An arginine at the end of a helix stands out on this target, a cysteine methyltransferase from an Anaerolineae bacterium. It shares the site with exposed leucines, glutamates and further arginines, so a binder meets greasy patches and both kinds of charge.

Target sequence: MPERNFFEKVWLVTLQIPRGRVTWYGAIAEMLDAPRAARTVGWALNALTPEQSQRIPWQRVINKAGRCSIRHAGLTPDDQQALLEEEGIEFDERGYTDFGRFGWEGLTPEEVRELLARGRLPWETDSISG

Starting nanobody: QVQLQESGGGLVQAGGSLRLSCAASGRTDSIFISGWFRQAPGKEREFVAAVNWNDGSTYYADSVKGRFTISRDNAKNTVFLQMNSLKPEDTAVYYCAGLRFYRDVSIEEDYDYWGKGTQVTVSS

A model of the two together, with the target as the first chain:
């Protein structure tokens, strides 16, 4: 298995977030045993190229308060919210969603280890599938 | 921790249609990709179709493109394979399979969960 840098680990975990569910930056950082790296998680998502952004569900990562806060590829938090609303996630009139209804439970430490050992990023499989 | 059960197989005339179902039970939220494979007598098992639960992407073997459609129940427990314009060469045991993580959908060795299979026979 290829050795993963931190950005790649963020992308692998982000890929696992189910459609119609959200998590927050700090939760991903904690799953990756880097609980103080919430800002770095945000930076990793912002580093996706436009092509990669079509294949990694970066929109499903919001702040801990339940509000969209990403700025990526010229998109605003309002754009992120619209993408999530298309997935069926509801936001109140102040732009907050309810993690009780729409929050992802995340991955256990064992599931993270298996993901990092066995999981692939979408662009890593294109030449194999083709 | 996941059980897959196929149904809907049977005998059908060439040119006809059949819909296979794959019911998942247990920890169904662990299935990232659902796929269908088939094995004709004397041949190796081959990829047929797959759907990614996260983004809705679908994948088809060239031999079935335009004739088969994979879909998913919104309740997330059942995957369907609608098979139209059936040919005798579609005769095979069809297997439902599940992947836990994003991987190449066509590589059977990578799939974590397998059903027992359902027979489809297309008469000429």
């Amino acid at each position: 298995m290829p050795e993963r840098n931190f950005f790649e680990k963020v992308w692998l975990v982000t890929l696992q977030i189910p459609r119609g569910r959200v998590t927050w930056y700090g939760a991903i950082a904690e799953m990756l045993d880097a609980p103080r790296a919430a800002r770095t998680v945000g930076w990793a998502l912002n580093a996706l190229t436009p092509e990669q952004s079509q294949r990694i569900p970066w929109q499903r990562v919001i702040n801990k308060a339940g509000r969209c806060s990403i700025r990526h590829a010229g998109l605003t938090p309002d754009d992120q919210q619209a993408l999530l609303e298309e997935e069926g996630i509801e936001f109140d009139e102040r732009g907050y969603t309810d993690f009780g209804r729409f929050g992802w439970e995340g991955l256990t430490p064992e599931e993270v280890r298996e993901l990092l050992a066995r999981g692939r990023l979408p662009w890593e499989t294109d030449s194999i599938s083709g | 921790q996941v059980q897959l059960q196929e149904s809907g197989g049977g005998l059908v005339q060439a040119g006809g249609s059949l819909r296979l179902s794959c019911a998942a039970s247990g920890r169904t939220d662990s299935i990232f990709i659902s796929g269908w494979f088939r094995q004709a007598p004397g041949k190796e098992r081959e990829f047929v179709a797959a759907v990614n639960w996260n983004d809705g992407s679908t994948y088809y073997a060239d031999s079935v493109k335009g004739r088969f459609t994979i879909s998913r129940d919104n309740a997330k427990n059942t995957v369907f394979l609608q098979m139209n314009s059936l040919k005798p060469e579609d005769t095979a045991v069809y297997y439902c399979a599940g992947l836990r993580f994003y991987r190449d959908v066509s590589i059977e060795e990578d799939y974590d969960y397998w059903g027992k299979g359902t027979q489809v026979t297309v008469s000429s």

Numbering runs sequentially along each chain, with no antibody scheme. Every structure and outcome here is a model's prediction, untested by experiment.

That arginine is the target's R118, and the binder's CDR3 loop initially surrounds it with R100, R103 and D112. Each trial makes substitutions in the running best, beginning with this starting design.

## Trial 1

What does F101->Y do to binding?

Prediction: It weakens binding greatly. The binder's F101, in CDR3, rests against the target's E114 and L115. With tyrosine, the model finds no reliable pose, so the added hydroxyl may be hard to accommodate here.

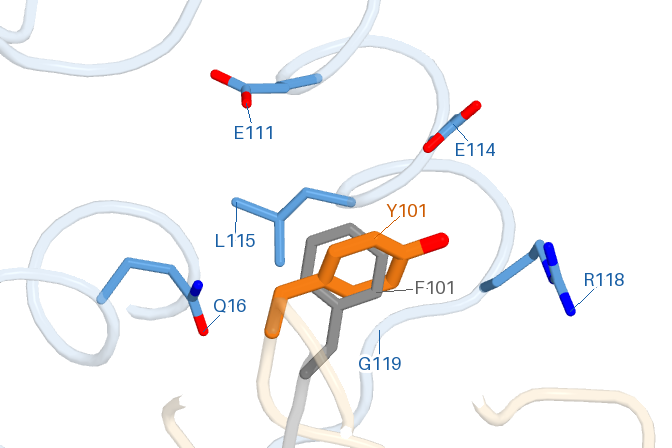
F101->Y near the target's E114 and L115, with the old side chain gray, the new one orange and target residues blue. The close-ups each come from a single predicted structure, whose polar contacts are dashed; the description keeps to bonds found in a majority of the models.

## Trial 2

Compared with the running best, does R103->K improve binding?

Prediction: No, binding declines. The binder's R103, in CDR3, lies against the target's R118 despite their like charges and hydrogen-bonds to its backbone. Lysine leaves the pose uncertain. It keeps the charge but lacks arginine's flat, hydrogen-bonding tip, which may be what counts.

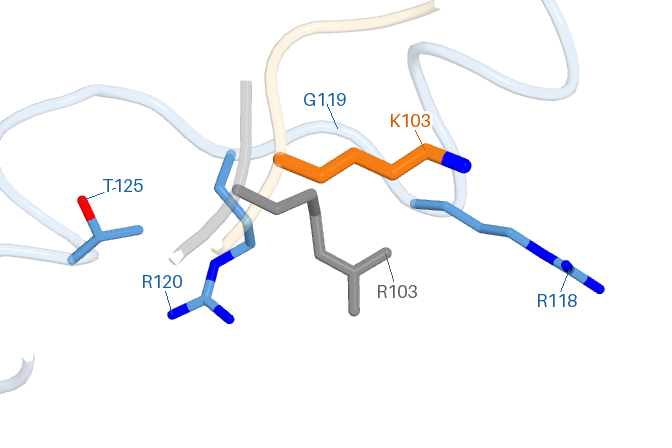
R103->K beside the target's R118, G119 and R120.

## Trial 3

Is F32->V likely to reinforce the interaction?

Prediction: No, it is likely left as is. In CDR1, F32 leans on the target's L15 and Q16, which valine only grazes. The binder's D29 gains contact with the target's P18, while two contacts elsewhere lapse. The ring seems dispensable, but the running best stays unchanged.

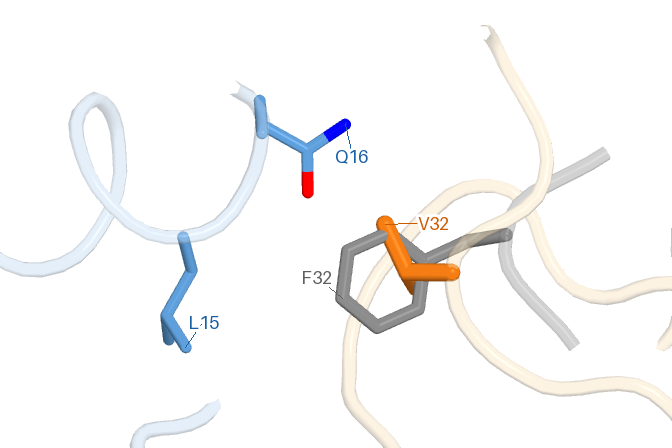
F32->V facing the target's L15 and Q16.

## Trial 4

Would Y102->K with D110->S make the binder better?

Prediction: Probably not; it looks far worse. In CDR3, Y102 nestles among the target's L15, L121, P122 and T125, while D110 brushes its R118. The variant has no dependable pose. Lysine may suit that largely nonpolar patch poorly, but either substitution could be responsible.

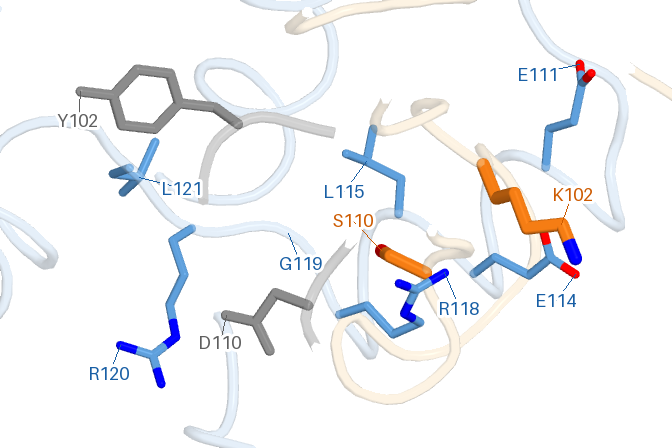
Y102->K and D110->S laid onto the earlier design's pose, near the target's L115, R118 and L121.

## Trial 5

How is binding affected by D110->K?

Prediction: Negatively. The binder's D110 hardly reaches the target's R118, yet lysine here unsettles the pose. Reversing the charge near an arginine plausibly turns attraction into repulsion.

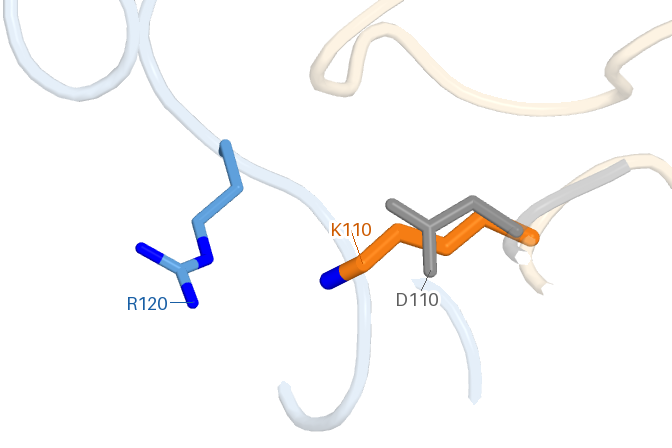
D110->K with the target's R120.

## Trial 6

Does F32->L make this binder stickier?

Prediction: Yes, stickier. Leucine, like valine, only skims the target's L15 and Q16, so local packing does not explain the gain. Elsewhere, the binder's D55 forms a salt bridge with the target's R55, and F101 reaches the target's R118, suggesting that the loops settle differently. L32 joins the running best.

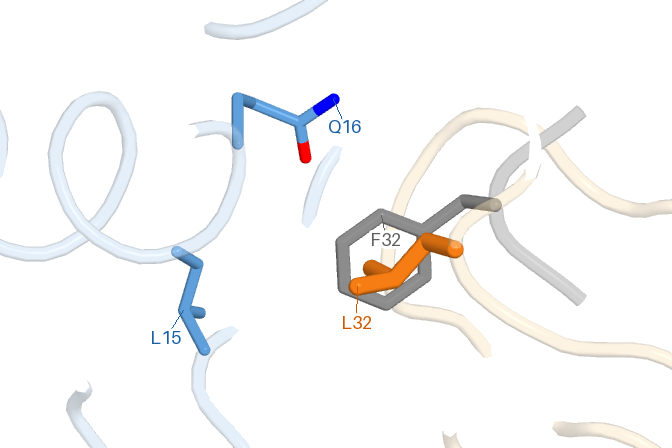
F32->L next to the target's L15 and Q16.

## Trial 7

What do D55->Q and R103->I together do to binding?

Prediction: They weaken it sharply. Glutamine cannot keep the salt bridge from D55, in CDR2, to the target's R55. Isoleucine cannot supply R103's side-chain hydrogen bond to the target's R118 backbone. No convincing pose emerges, and both losses may contribute.

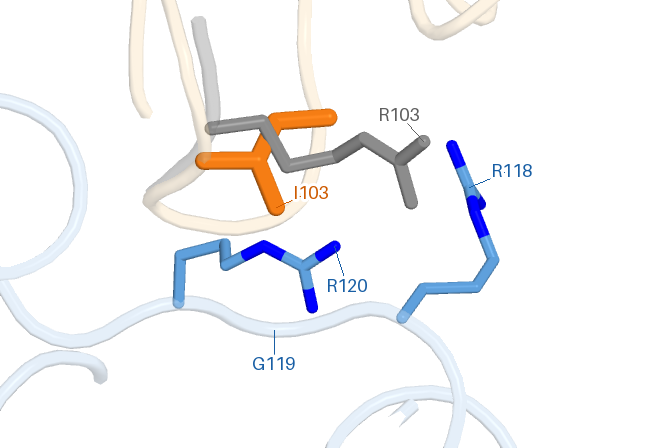
R103->I near the target's R118, G119 and R120.

## Trial 8

With L32 in the running best, does F101->Y improve binding?

Prediction: No, binding falls steeply. Tyrosine keeps phenylalanine's contacts with the target's Q16, E114 and L115 and hydrogen-bonds to E114, but loses touch with R118. The binder's Y102 also loses a hydrogen bond to the target's R55. Both attempts suggest that this spot prefers a ring without a polar tip.

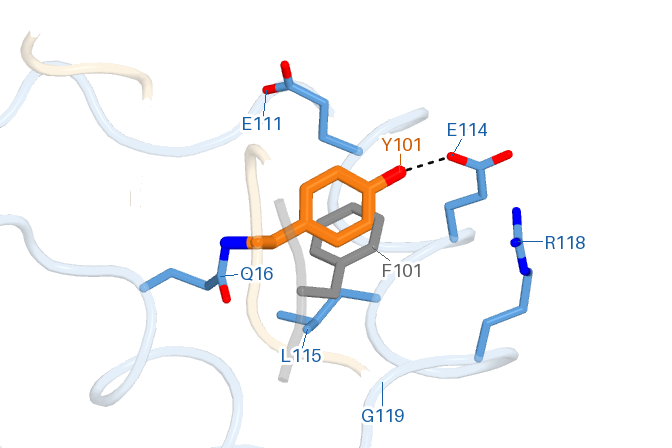
F101->Y among the target's Q16, E114, L115 and R118.

## Trial 9

Are Y102->V and V105->I likely to reinforce the interaction?

Prediction: No, they likely undermine it severely. The binder's Y102 now hydrogen-bonds to the target's R55 and D126 and sits against P122, while its CDR3 neighbor V105 just grazes the target's I128. The pose becomes unreliable. Valine may be too short to replace tyrosine, though the substitutions cannot be judged separately.

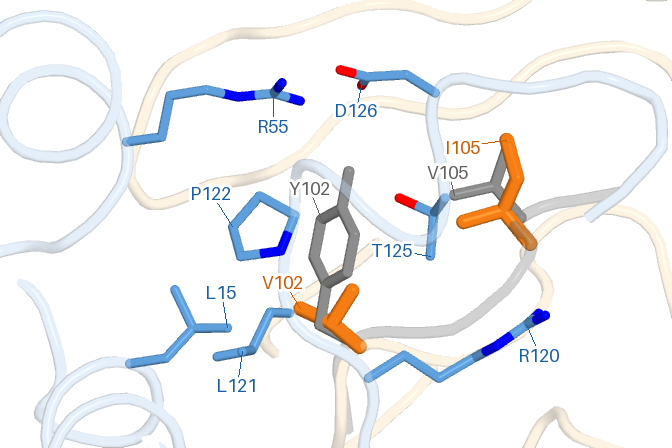
Y102->V and V105->I with the target's R55, P122 and D126.

## Trial 10

Would R100->G make the binder better?

Prediction: Probably not; it looks much worse. The binder's R100 forms a salt bridge with the target's E114 and a backbone hydrogen bond to Q16. Glycine yields no trustworthy pose, perhaps because it both removes the charge and loosens CDR3.

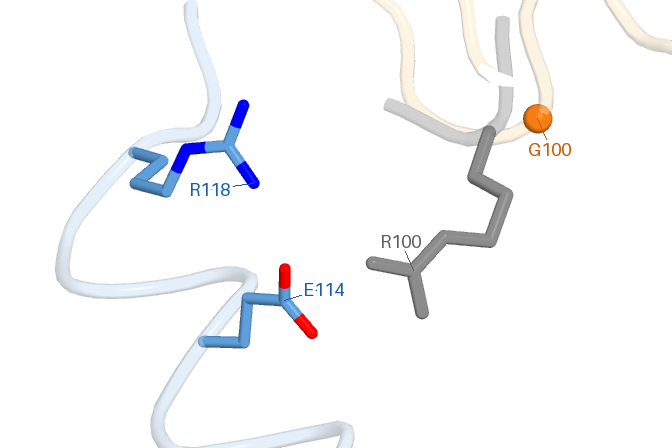
R100->G near the target's E114 and R118.

## Trial 11

How does R103->L affect binding?

Prediction: Negatively. Leucine still lies against the target's R118 and removes the like-charge pairing, but gives up the hydrogen bond to its backbone. The binder's Y102 also lets go of the target's R55. Since lysine falls short too, neither charge nor packing alone seems to replace arginine.

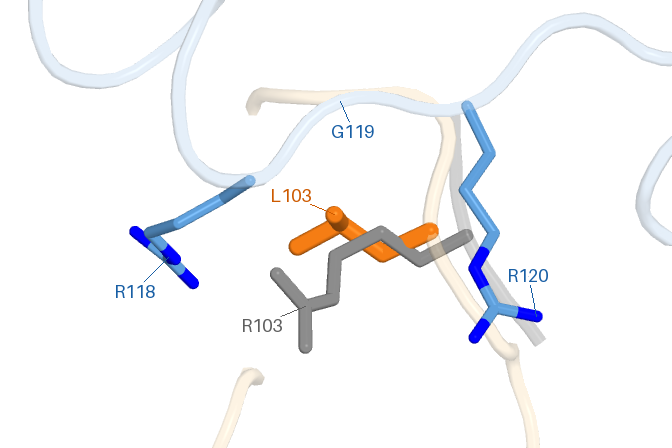
R103->L alongside the target's R118, G119 and R120.

## Trial 12

Does N54->F make this binder stickier?

Prediction: No, far less sticky. In CDR2, N54 hydrogen-bonds to the target's R60 and the backbone of L15. Phenylalanine can do neither and may crowd the space, and the model cannot place the variant with confidence.

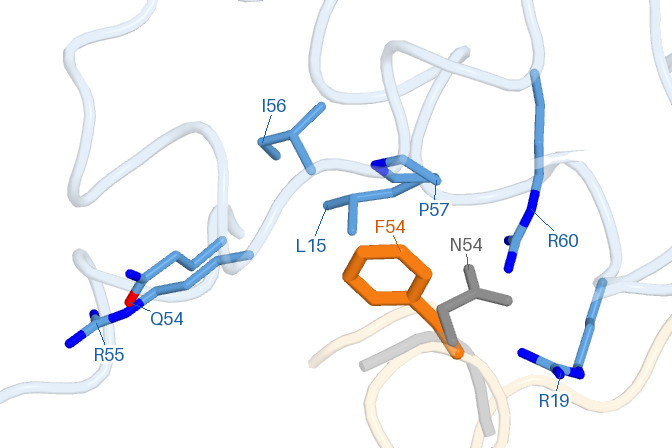
N54->F amid the target's L15, P57 and R60.

## Trial 13

What does S30->R do to binding?

Prediction: It strengthens binding. The binder's S30, in CDR1, has no lasting contact with the target, whereas arginine reaches the target's E111 and forms a salt bridge. The gain probably comes from giving an idle position length and complementary charge. R30 is carried forward.

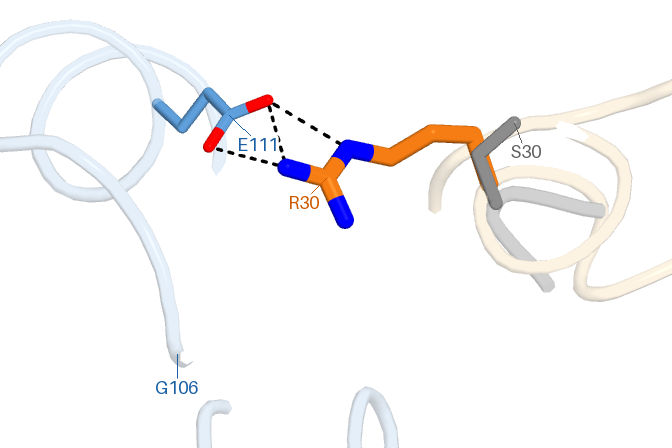
S30->R near the target's G106 and E111.

## Trial 14

Does D104->E bind better than the running best?

Prediction: No, binding is on a par. In CDR3, D104 only brushes the target's T125 and I128. The longer glutamate hydrogen-bonds to the target's S127, but such a bond may merely replace one with water. D104 stays.

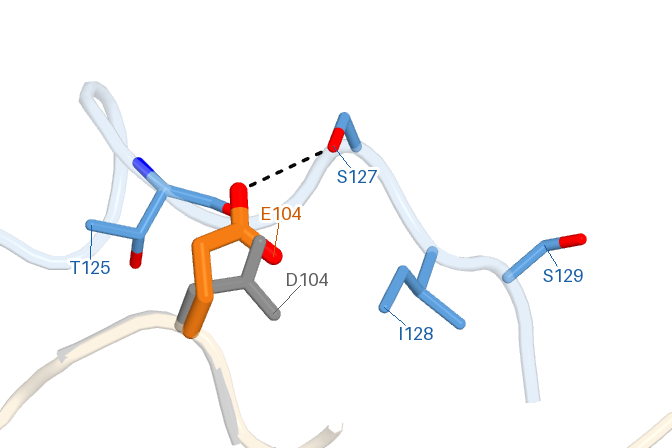
D104->E by the target's T125, S127 and I128.

## Trial 15

Is the interaction likely to be reinforced by D55->L?

Prediction: No, it is likely undermined. Leucine keeps aspartate's contact with the target's R55 and adds one with its P57, but forfeits the salt bridge. The binder's N54 rearranges its hydrogen bonds, and its Y59 loses one to the target's R55. Charge pairing appears more valuable here than extra packing.

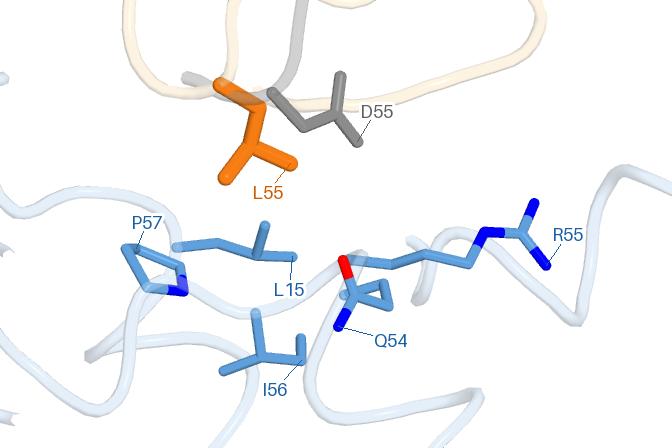
D55->L against the target's R55 and P57.

## Trial 16

Would S57->Y with Y102->L make the binder better?

Prediction: Probably, yes. In CDR2, the binder's S57 hydrogen-bonds to the target's R55, whereas tyrosine lies against both R55 and D126. The binder's L102 gives up Y102's hydrogen bonds to those two residues, rests on the target's L15 and P122, and keeps the backbone bond with R120. The new ring may take over contacts that position 102 vacates, but neither substitution earns credit alone. Both are kept.

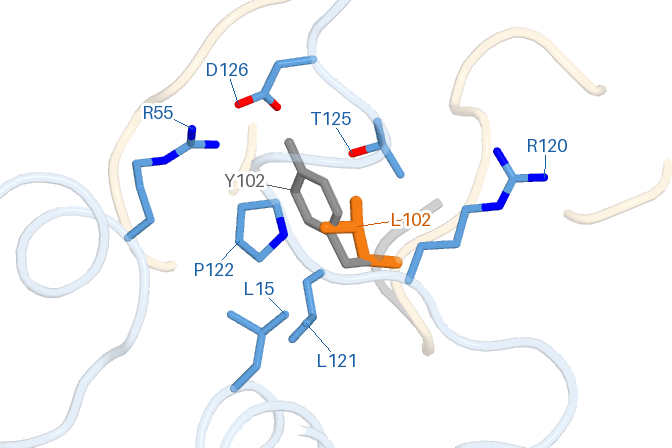
Y102->L among the target's L15, R120 and P122.

## The resulting design

The overall best combines S30->R, F32->L, S57->Y and Y102->L. It is predicted to bind far better than the start, with a confidently modelled interface.

Final sequence: QVQLQESGGGLVQAGGSLRLSCAASGRTDRILISGWFRQAPGKEREFVAAVNWNDGYTYYADSVKGRFTISRDNAKNTVFLQMNSLKPEDTAVYYCAGLRFLRDVSIEEDYDYWGKGTQVTVSS

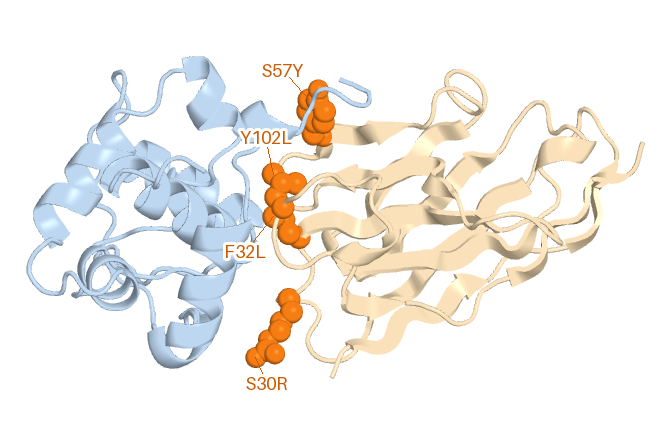
The whole final complex, with the target pale blue, the binder pale orange and side chains that differ from the start as orange spheres.

## What this target wants

In CDR3, the predictions favor arginine at 100 near the target's E111 and E114, phenylalanine at 101 against L115, and arginine at 103 alongside R118. Binder position 102 appears to need a sizeable, mostly nonpolar side chain by the target's L15 and P122, with leucine doing well when paired with tyrosine at 57.

In CDR2, they favor hydrogen-bonding asparagine at 54 and aspartate at 55 to pair with the target's R55. In CDR1, they favor leucine at 32 and arginine at 30, although the final model shows the binder's R100, and no longer R30, bridging to the target's E111.

They disfavor a hydroxyl at binder position 101, glycine at 100, lysine or leucine at 103, a bulky ring at 54, loss of charge at 55 and a positive charge at 110. An added hydrogen bond, as at 101 or 104, does not by itself improve predicted binding.